Researcher: The target is a prophage protein: MNDDRMTVVPDFLGELDAGVFMNKIAAALNTVGLGVLNNGNKGKVVLTFDFERMGNSVEEKRVKIKHKLQYSTPTPRGKASEEDTTETPMWVNKGGKLTILQEDQGQLFSIKGTTDGKLKAAQ

The starting binder is: MRRRTAEEERADLFFGLLRQFYEAERRQAARHPGDPEAERQRRARFRFNYRLAKRMYDQMEQADRQ

Co-folded model of the target and the binder:
């Protein structure tokens, strides 16, 4: 049962950098997993999300999210480490839900209800 | 032949990732034409993306040789 005030983590990750971030995470996980298996030693993948308000007013309702991917993987000759950072603005909706498009803008499309309440119509 | 070799599978994954990364960079370039900072960031991302995909490919090749 989904709570419509909660961030949907697969959607959140999939919207970062237009889906590129999720693909980078997958490639990094494969690289580190195989590197550790192939070579021994430890590896690491780190995701960092830094949040900043986009305006000077709480009425702005958007945040800028800097999302960093860092990885370190063993290789036959030692190790390789890299990091990459991109930014994605997102809306902070009712209850803190993060989305790429604002929900509940009132008169957006939702005459019959209810992407955010599921089965309830708003009049 | 009828089925792909391990080498062909690795190559397909590698070039498939690069295509996805390249297409995303093209879309971002269209949204920020002529911005030097955006171009610097896109070049840095391309270098990162290529190295990541290549490392994944190399690790897969090592595993496949066992």
């Amino acid at each position: 049962m989904n709570d419509d005030r909660m961030t949907v983590v697969p959607d959140f990750l999939g919207e970062l950098d237009a889906g590129v971030f999720m693909n980078k995470i997958a490639a990094a996980l494969n690289t580190v997993g195989l590197g550790v298996l192939n070579n021994g030693n430890k590896g690491k993948v780190v995701l960092t999300f830094d949040f900043e308000r986009m305006g000077n007013s709480v009425e702005e309702k958007r945040v800028k999210i800097k999302h960093k991917l860092q990885y370190s993987t063993p290789t036959p000759r030692g190790k390789a480490s890299e990091e990459d950072t991109t930014e994605t603005p997102m809306w902070v909706n009712k209850g803190g839900k993060l989305t790429i498009l604002q929900e509940d803008q009132g008169q957006l499309f939702s005459i019959k209800g209810t992407t955010d309440g599921k089965l309830k119509a708003a009049q | 032949m009828r089925r792909r070799t391990a080498e062909e599978e690795r190559a397909d994954l590698f070039f498939g990732l690069l295509r996805q990364f390249y297409e995303a960079e093209r879309r971002q370039a269209a949204r920020h034409p002529g911005d030097p900072e955006a171009e610097r960031q896109r070049r840095a991302r391309f270098r990162f993306n290529y190295r990541l995909a290549k490392r994944m490919y190399d690790q897969m090749e090592q595993a496949d040789r066992q």

Modeller: All structures and binding outcomes here are computed predictions, with no measurements behind them.

Researcher: In the first round, does Q20D+F48R in the binder sacrifice binding strength?

Modeller: Yes, predicted strength drops. Binder Q20 originally hydrogen-bonds to target N23, while F48 lies against target Y71, E82, E83 and D84. The variant cannot be placed reliably. Arginine may replace that broad ring poorly despite the acidic surroundings, but either mutation could be responsible.

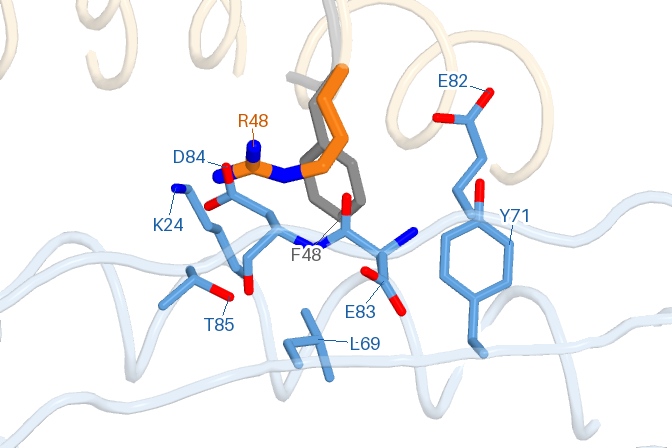
F48R overlaid on the earlier pose near target Y71 and E82 to D84, with the old side chain gray, the new orange and target residues blue. Here and below, any dashes link polar atoms that lie close in one sampled model; a bond that most other predictions lack is treated as absent in the text.

Researcher: What is the net effect of Q20G+M56F?

Modeller: A predicted loss in binding, with no dependable pose. Glycine removes the side chain reaching target N23 and tends to loosen helices. Phenylalanine may also fit badly where flexible M56 meets target A27 and N30.

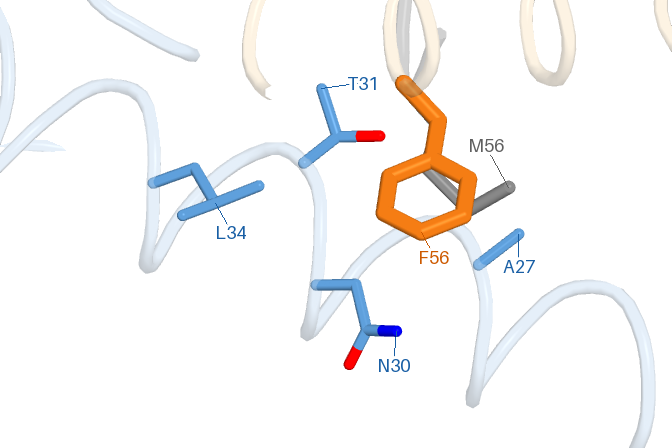
M56F beside target A27, N30, T31 and L34.

Researcher: Does Q59M+Q62Y retain less affinity than the starting design?

Modeller: No, predicted affinity is about the same. Binder position 59 gives up hydrogen bonds to target N38 and P74 but adds packing against T31, which may compensate. Binder Y62 rests on target N38, as the glutamine does.

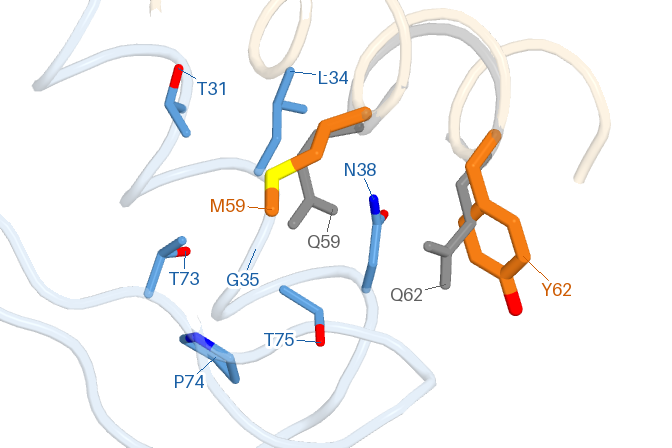
Q59M+Q62Y near target T31, L34, G35 and N38.

Researcher: My colleague thinks Q28M+M60F binds more poorly. Is that true?

Modeller: Yes, the prediction agrees. Binder Q28 has no steady partner, whereas M60 leans on target L34. A rigid ring might suit that spot less, but the variant's placement is too uncertain to tell.

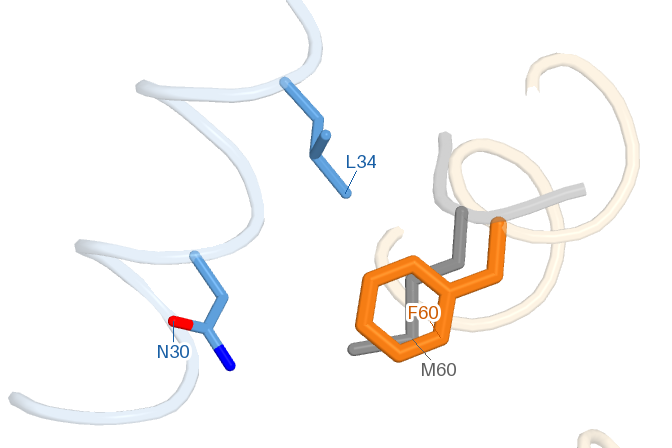
M60F beside target N30 and L34.

Researcher: We are deciding what to keep. Should A24Y+N49W bind worse?

Modeller: No, it is predicted to bind about as well. Beforehand, binder A24 touches target V20 and N49 grazes target K24. No reliable pose emerges, so contacts cannot explain why the large rings are tolerated. The starting design stays.

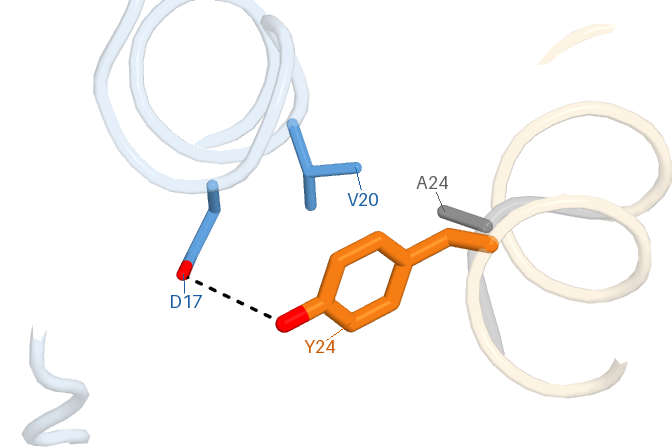
A24Y near target D17 and V20.

Researcher: Does F21E+R45T sacrifice strength?

Modeller: No, modelled strength is preserved, though neither mutation is kept. Binder position 21 loses most of its packing on target V20 and K24, while T45 hydrogen-bonds to target D84 and sits against T86. Loss and gain plausibly cancel.

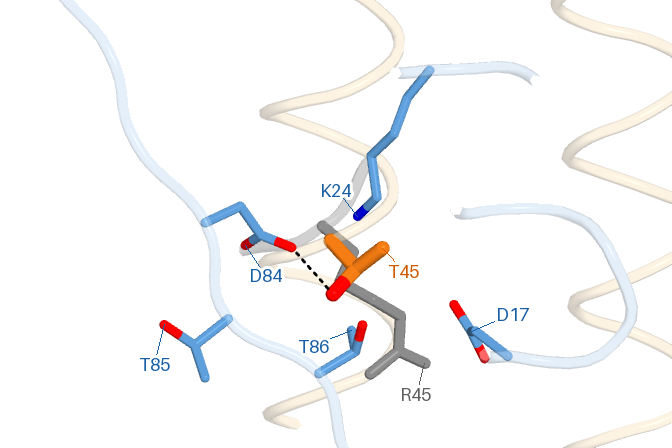
R45T near target D84, T85 and T86.

Researcher: What does L17P+R51I do overall?

Modeller: It weakens predicted binding and leaves the pose uncertain. Isoleucine cannot reproduce binder R51's salt bridge with target E82. Binder L17 hardly reaches target A27, but proline there could disrupt the first helix.

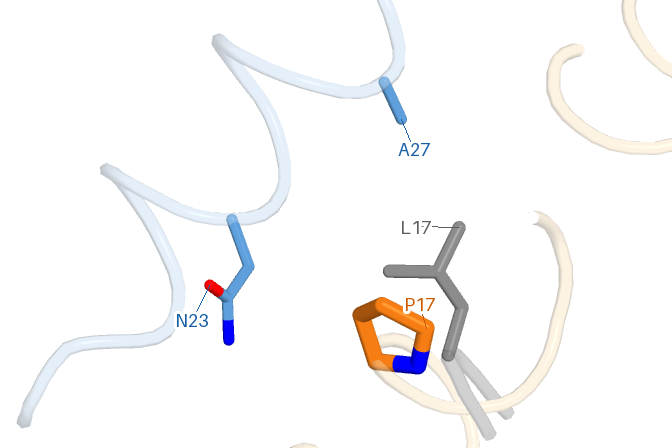
L17P overlaid on the earlier pose near target N23 and A27.

Researcher: Does R51E+M60F retain less affinity?

Modeller: Yes, it is predicted to retain less. Glutamate would face target E82 with a like charge, and phenylalanine again replaces the methionine on target L34. Without a trustworthy pose, repulsion is only a possible cause.

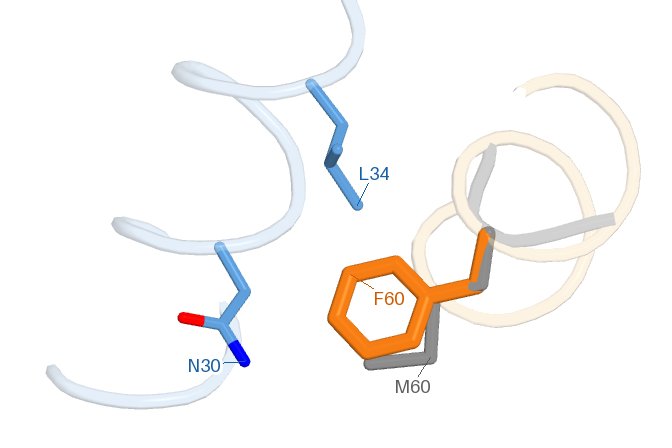
M60F overlaid on the earlier pose near target N30 and L34.

Researcher: Is my colleague right that F21W+Q59L binds more poorly?

Modeller: No, it is predicted to bind more strongly and becomes the best design so far. Binder W21 keeps the contact with target K24, trades V20 for A27, and hydrogen-bonds to N23, which loses its bond to binder Q20. Binder L59 drops glutamine's side-chain hydrogen bonds but covers target T31 alongside L34 and G35. Both seem to suit the target helix, and neither is tested alone.

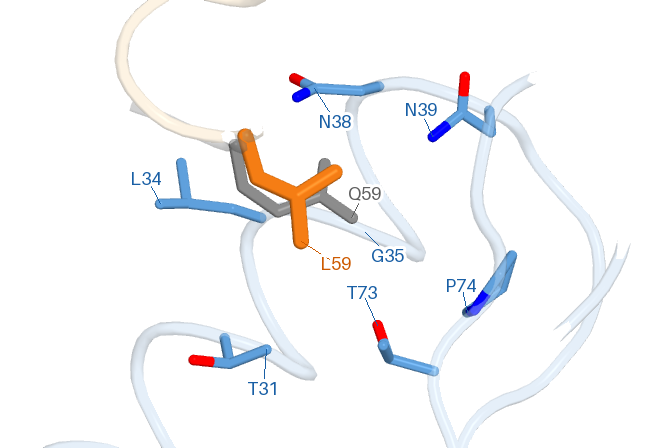
Q59L beside target T31, L34, G35 and N38.

Researcher: Should adding Q28R+M56L make that design bind worse?

Modeller: No, predicted binding improves, and both mutations carry forward. Binder R28 forms a salt bridge with target D17, where glutamine has no lasting contact. Binder L56 preserves the packing on target A27 and N30. The charge pair is an appealing explanation, though leucine may contribute.

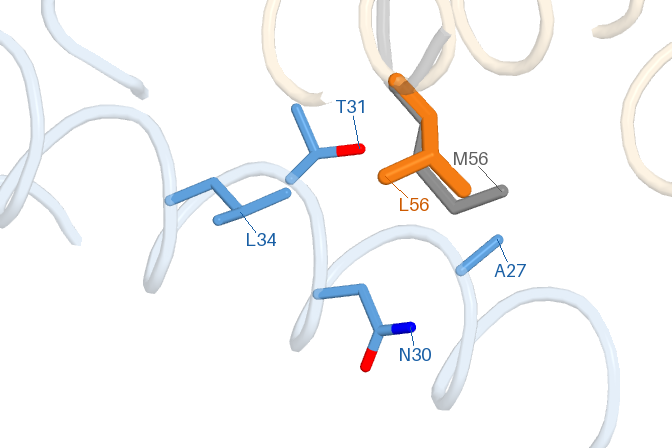
M56L near target A27, N30, T31 and L34.

Researcher: Does R51D+L52V cost binding strength?

Modeller: Yes, the predicted loss is large, and no pose is convincing. Aspartate would turn attraction to target E82 into repulsion. Valine, shorter and less suited to helices, may miss binder L52's contacts with target A27 and Y71.

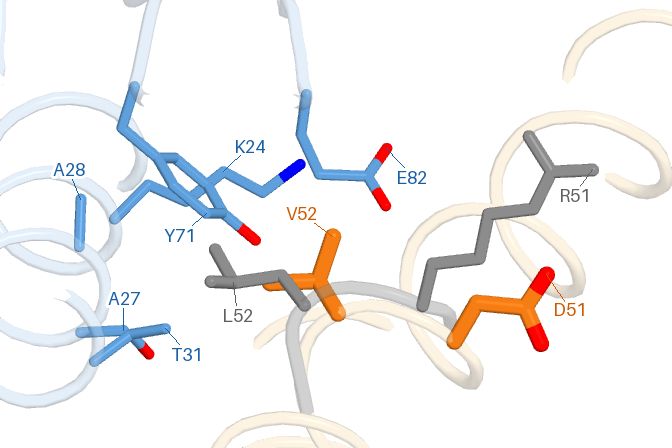
R51D+L52V near target A27, Y71 and E82.

Researcher: What is the net effect of R55D alone?

Modeller: A predicted gain, so it is kept. Binder position 55 loses its salt bridge with target E82 and its packing on T31, T73 and A80, yet still hydrogen-bonds to Y71. Meanwhile, binder L52 gains contact with target A28 and a backbone hydrogen bond to Y71, and binder Q62 reaches target P76. Perhaps the shorter side chain lets the helix settle better.

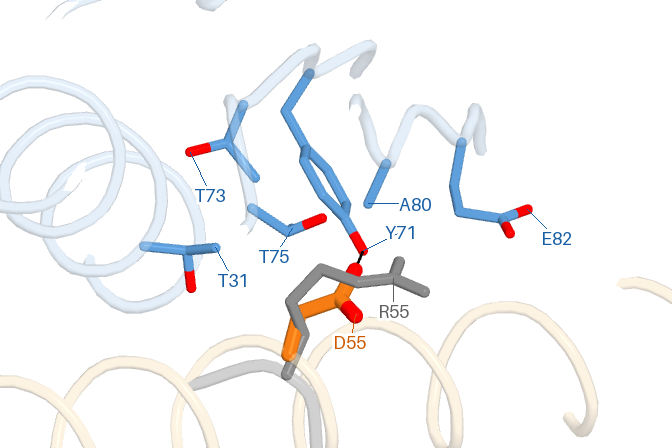
R55D among target T31, Y71, T73, A80 and E82.

Researcher: Does R45S+N49D retain less affinity than the best design so far?

Modeller: No, it holds more in the prediction, and both mutations stay. Binder S45 hydrogen-bonds to target D84, which arginine only rests against. Binder D49 turns a hydrogen bond with target K24 into a salt bridge, and binder E25 now pairs with that lysine too. Acidic partners appear to suit it, although binder R28's positive charge also comes close.

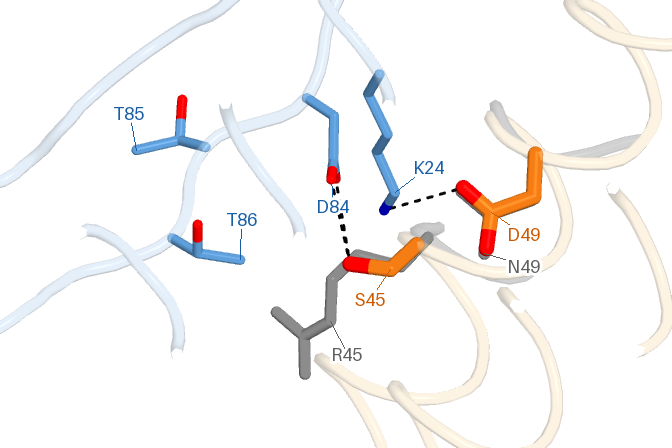
R45S+N49D near target K24 and D84.

Researcher: My colleague expects L52F to bind more poorly. Do you agree?

Modeller: Yes, predicted binding is far poorer. The ring keeps leucine's contacts with target A27, A28 and Y71 and adds K24 and L69. However, binder Q41 and S45 lose hydrogen bonds to target T85 and D84, and binder E25, D49 and D55 end up near target acids. The extra bulk probably disturbs the surrounding fit.

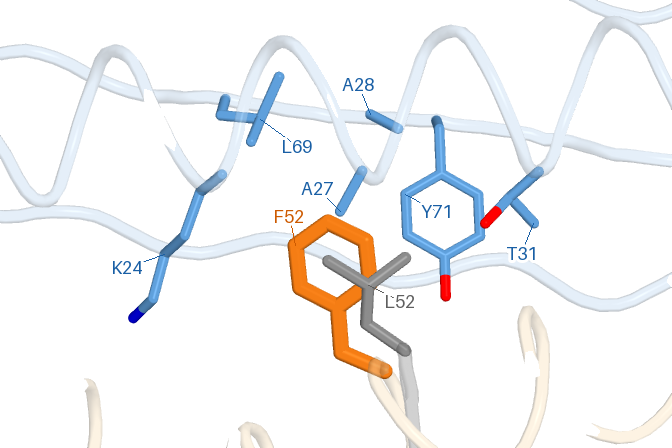
L52F among target K24, A27, A28, L69 and Y71.

Researcher: Should we expect R28A+S45Q to bind worse?

Modeller: Yes, it is modelled as worse. Alanine removes the salt bridge to target D17, while glutamine touches target T86 instead of hydrogen-bonding to D84. Either lost polar link could matter.

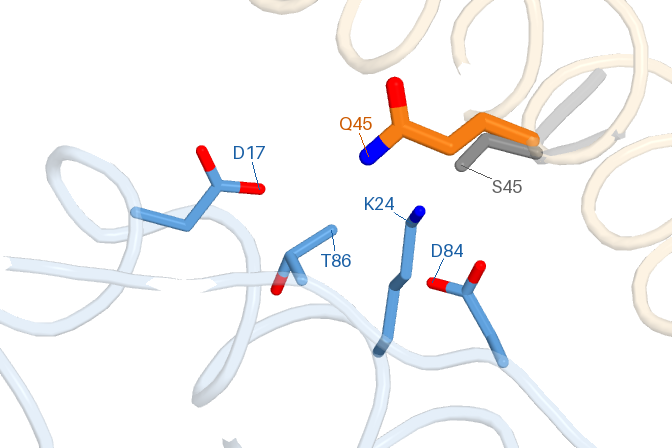
S45Q near target D84 and T86.

Researcher: Does W21F+Q62A sacrifice strength?

Modeller: Yes, predicted strength falls. Phenylalanine still lies against the target helix but cannot donate tryptophan's hydrogen bond to N23, although binder Q20 regains one. Alanine loses the hydrogen bonds to target N38 and N39 and the contact with P76, so the cost may be shared.

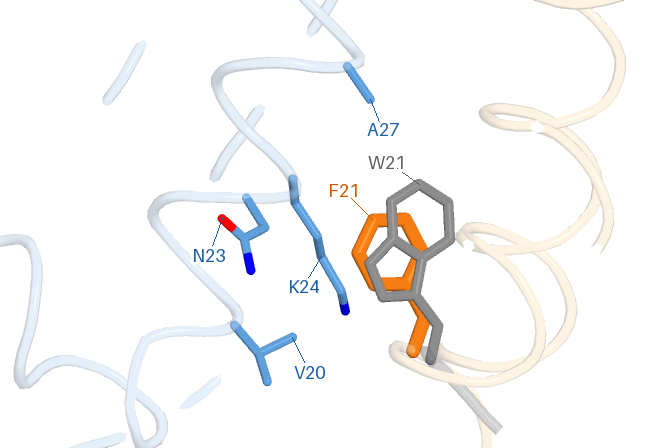
W21F beside target V20, N23, K24 and A27.

Researcher: Where does F48P+L52D leave binding?

Modeller: At a large predicted loss, in a different pose. Neither position keeps a steady contact, whereas binder F48 spans the target strands and L52 links target A27 and A28 with Y71. A helix breaker and a charge likely dismantle this hydrophobic center.

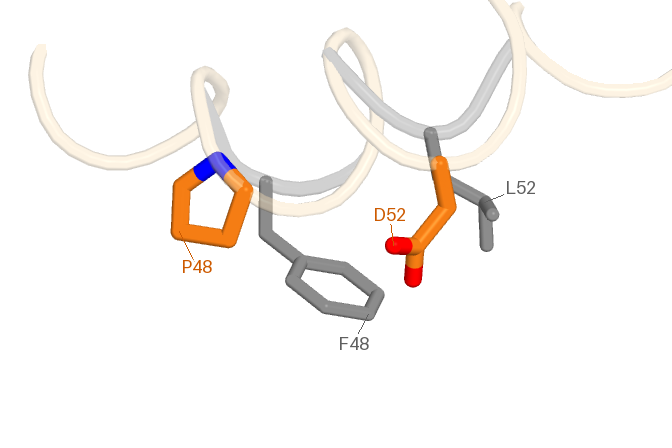
F48P+L52D with the old binder overlaid on the new pose and no target residue near enough to draw.

Researcher: Does L17P+M60T retain less affinity?

Modeller: Yes, far less is predicted. Threonine only brushes target L34, against which methionine packs. In the binder's first helix, W21, A24 and E25 lose contacts with target A27, V20 and K24, respectively, consistent with proline distorting that helix.

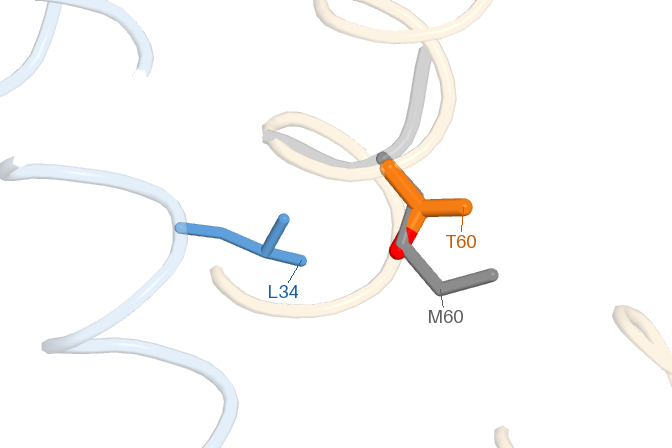
M60T beside target L34.

Researcher: Is A44G+L56I a poorer binder, as my colleague suspects?

Modeller: Yes, much poorer in the prediction. Binder position 44 skims target D84 either way, but I56 loses leucine's packing on target N30. The pose shifts, taking binder L52 off target A28 and binder M60 off target L34. Glycine's flexibility and isoleucine's branching near the backbone could both unsettle the second helix.

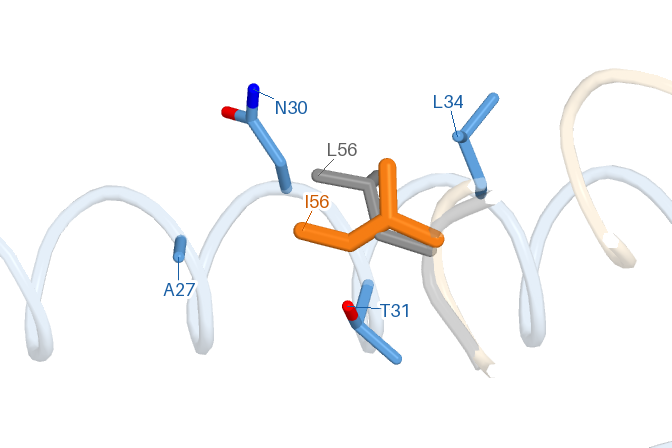
L56I near target A27, N30, T31 and L34.

Researcher: Which design is best overall?

Modeller: The one carrying F21W+Q28R+R45S+N49D+R55D+M56L+Q59L, predicted to bind far better than the start: MRRRTAEEERADLFFGLLRQWYEAERRRAARHPGDPEAERQRRASFRFDYRLAKDLYDLMEQADRQ

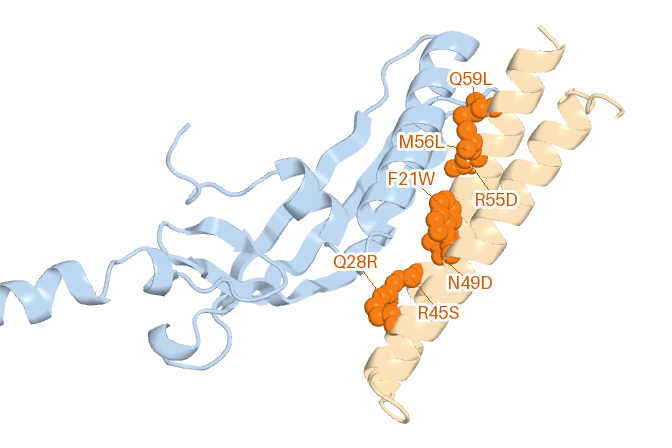
The final complex, with the target pale blue, the binder pale orange and side chains that differ from the start as orange spheres.

Researcher: What does this target want from a binder?

Modeller: The predictions favor a hydrophobic ridge along the binder's second helix: F48 on the target strands, L52 between target A27, A28 and Y71, and L56, L59 and M60 along target N30 to G35. Size matters at position 52, where leucine fares far better than phenylalanine.

Around that ridge, they favor matched polar partners, although most arrive in paired mutations. Binder W21 packs while hydrogen-bonding to target N23. Binder R28 and R51 meet target D17 and E82, and binder E25 and D49 meet target K24. The binder's short S45 and D55 hydrogen-bond to target D84 and Y71, and its Q62 to target N38 and N39. Aspartate beats arginine at 55 even at the price of a salt bridge.

The predictions discourage proline or glycine in the helices, charges at 48 or 52, acids at 51, and phenylalanine or beta-branched replacements at 56 and 60, though all these warnings come from paired mutations.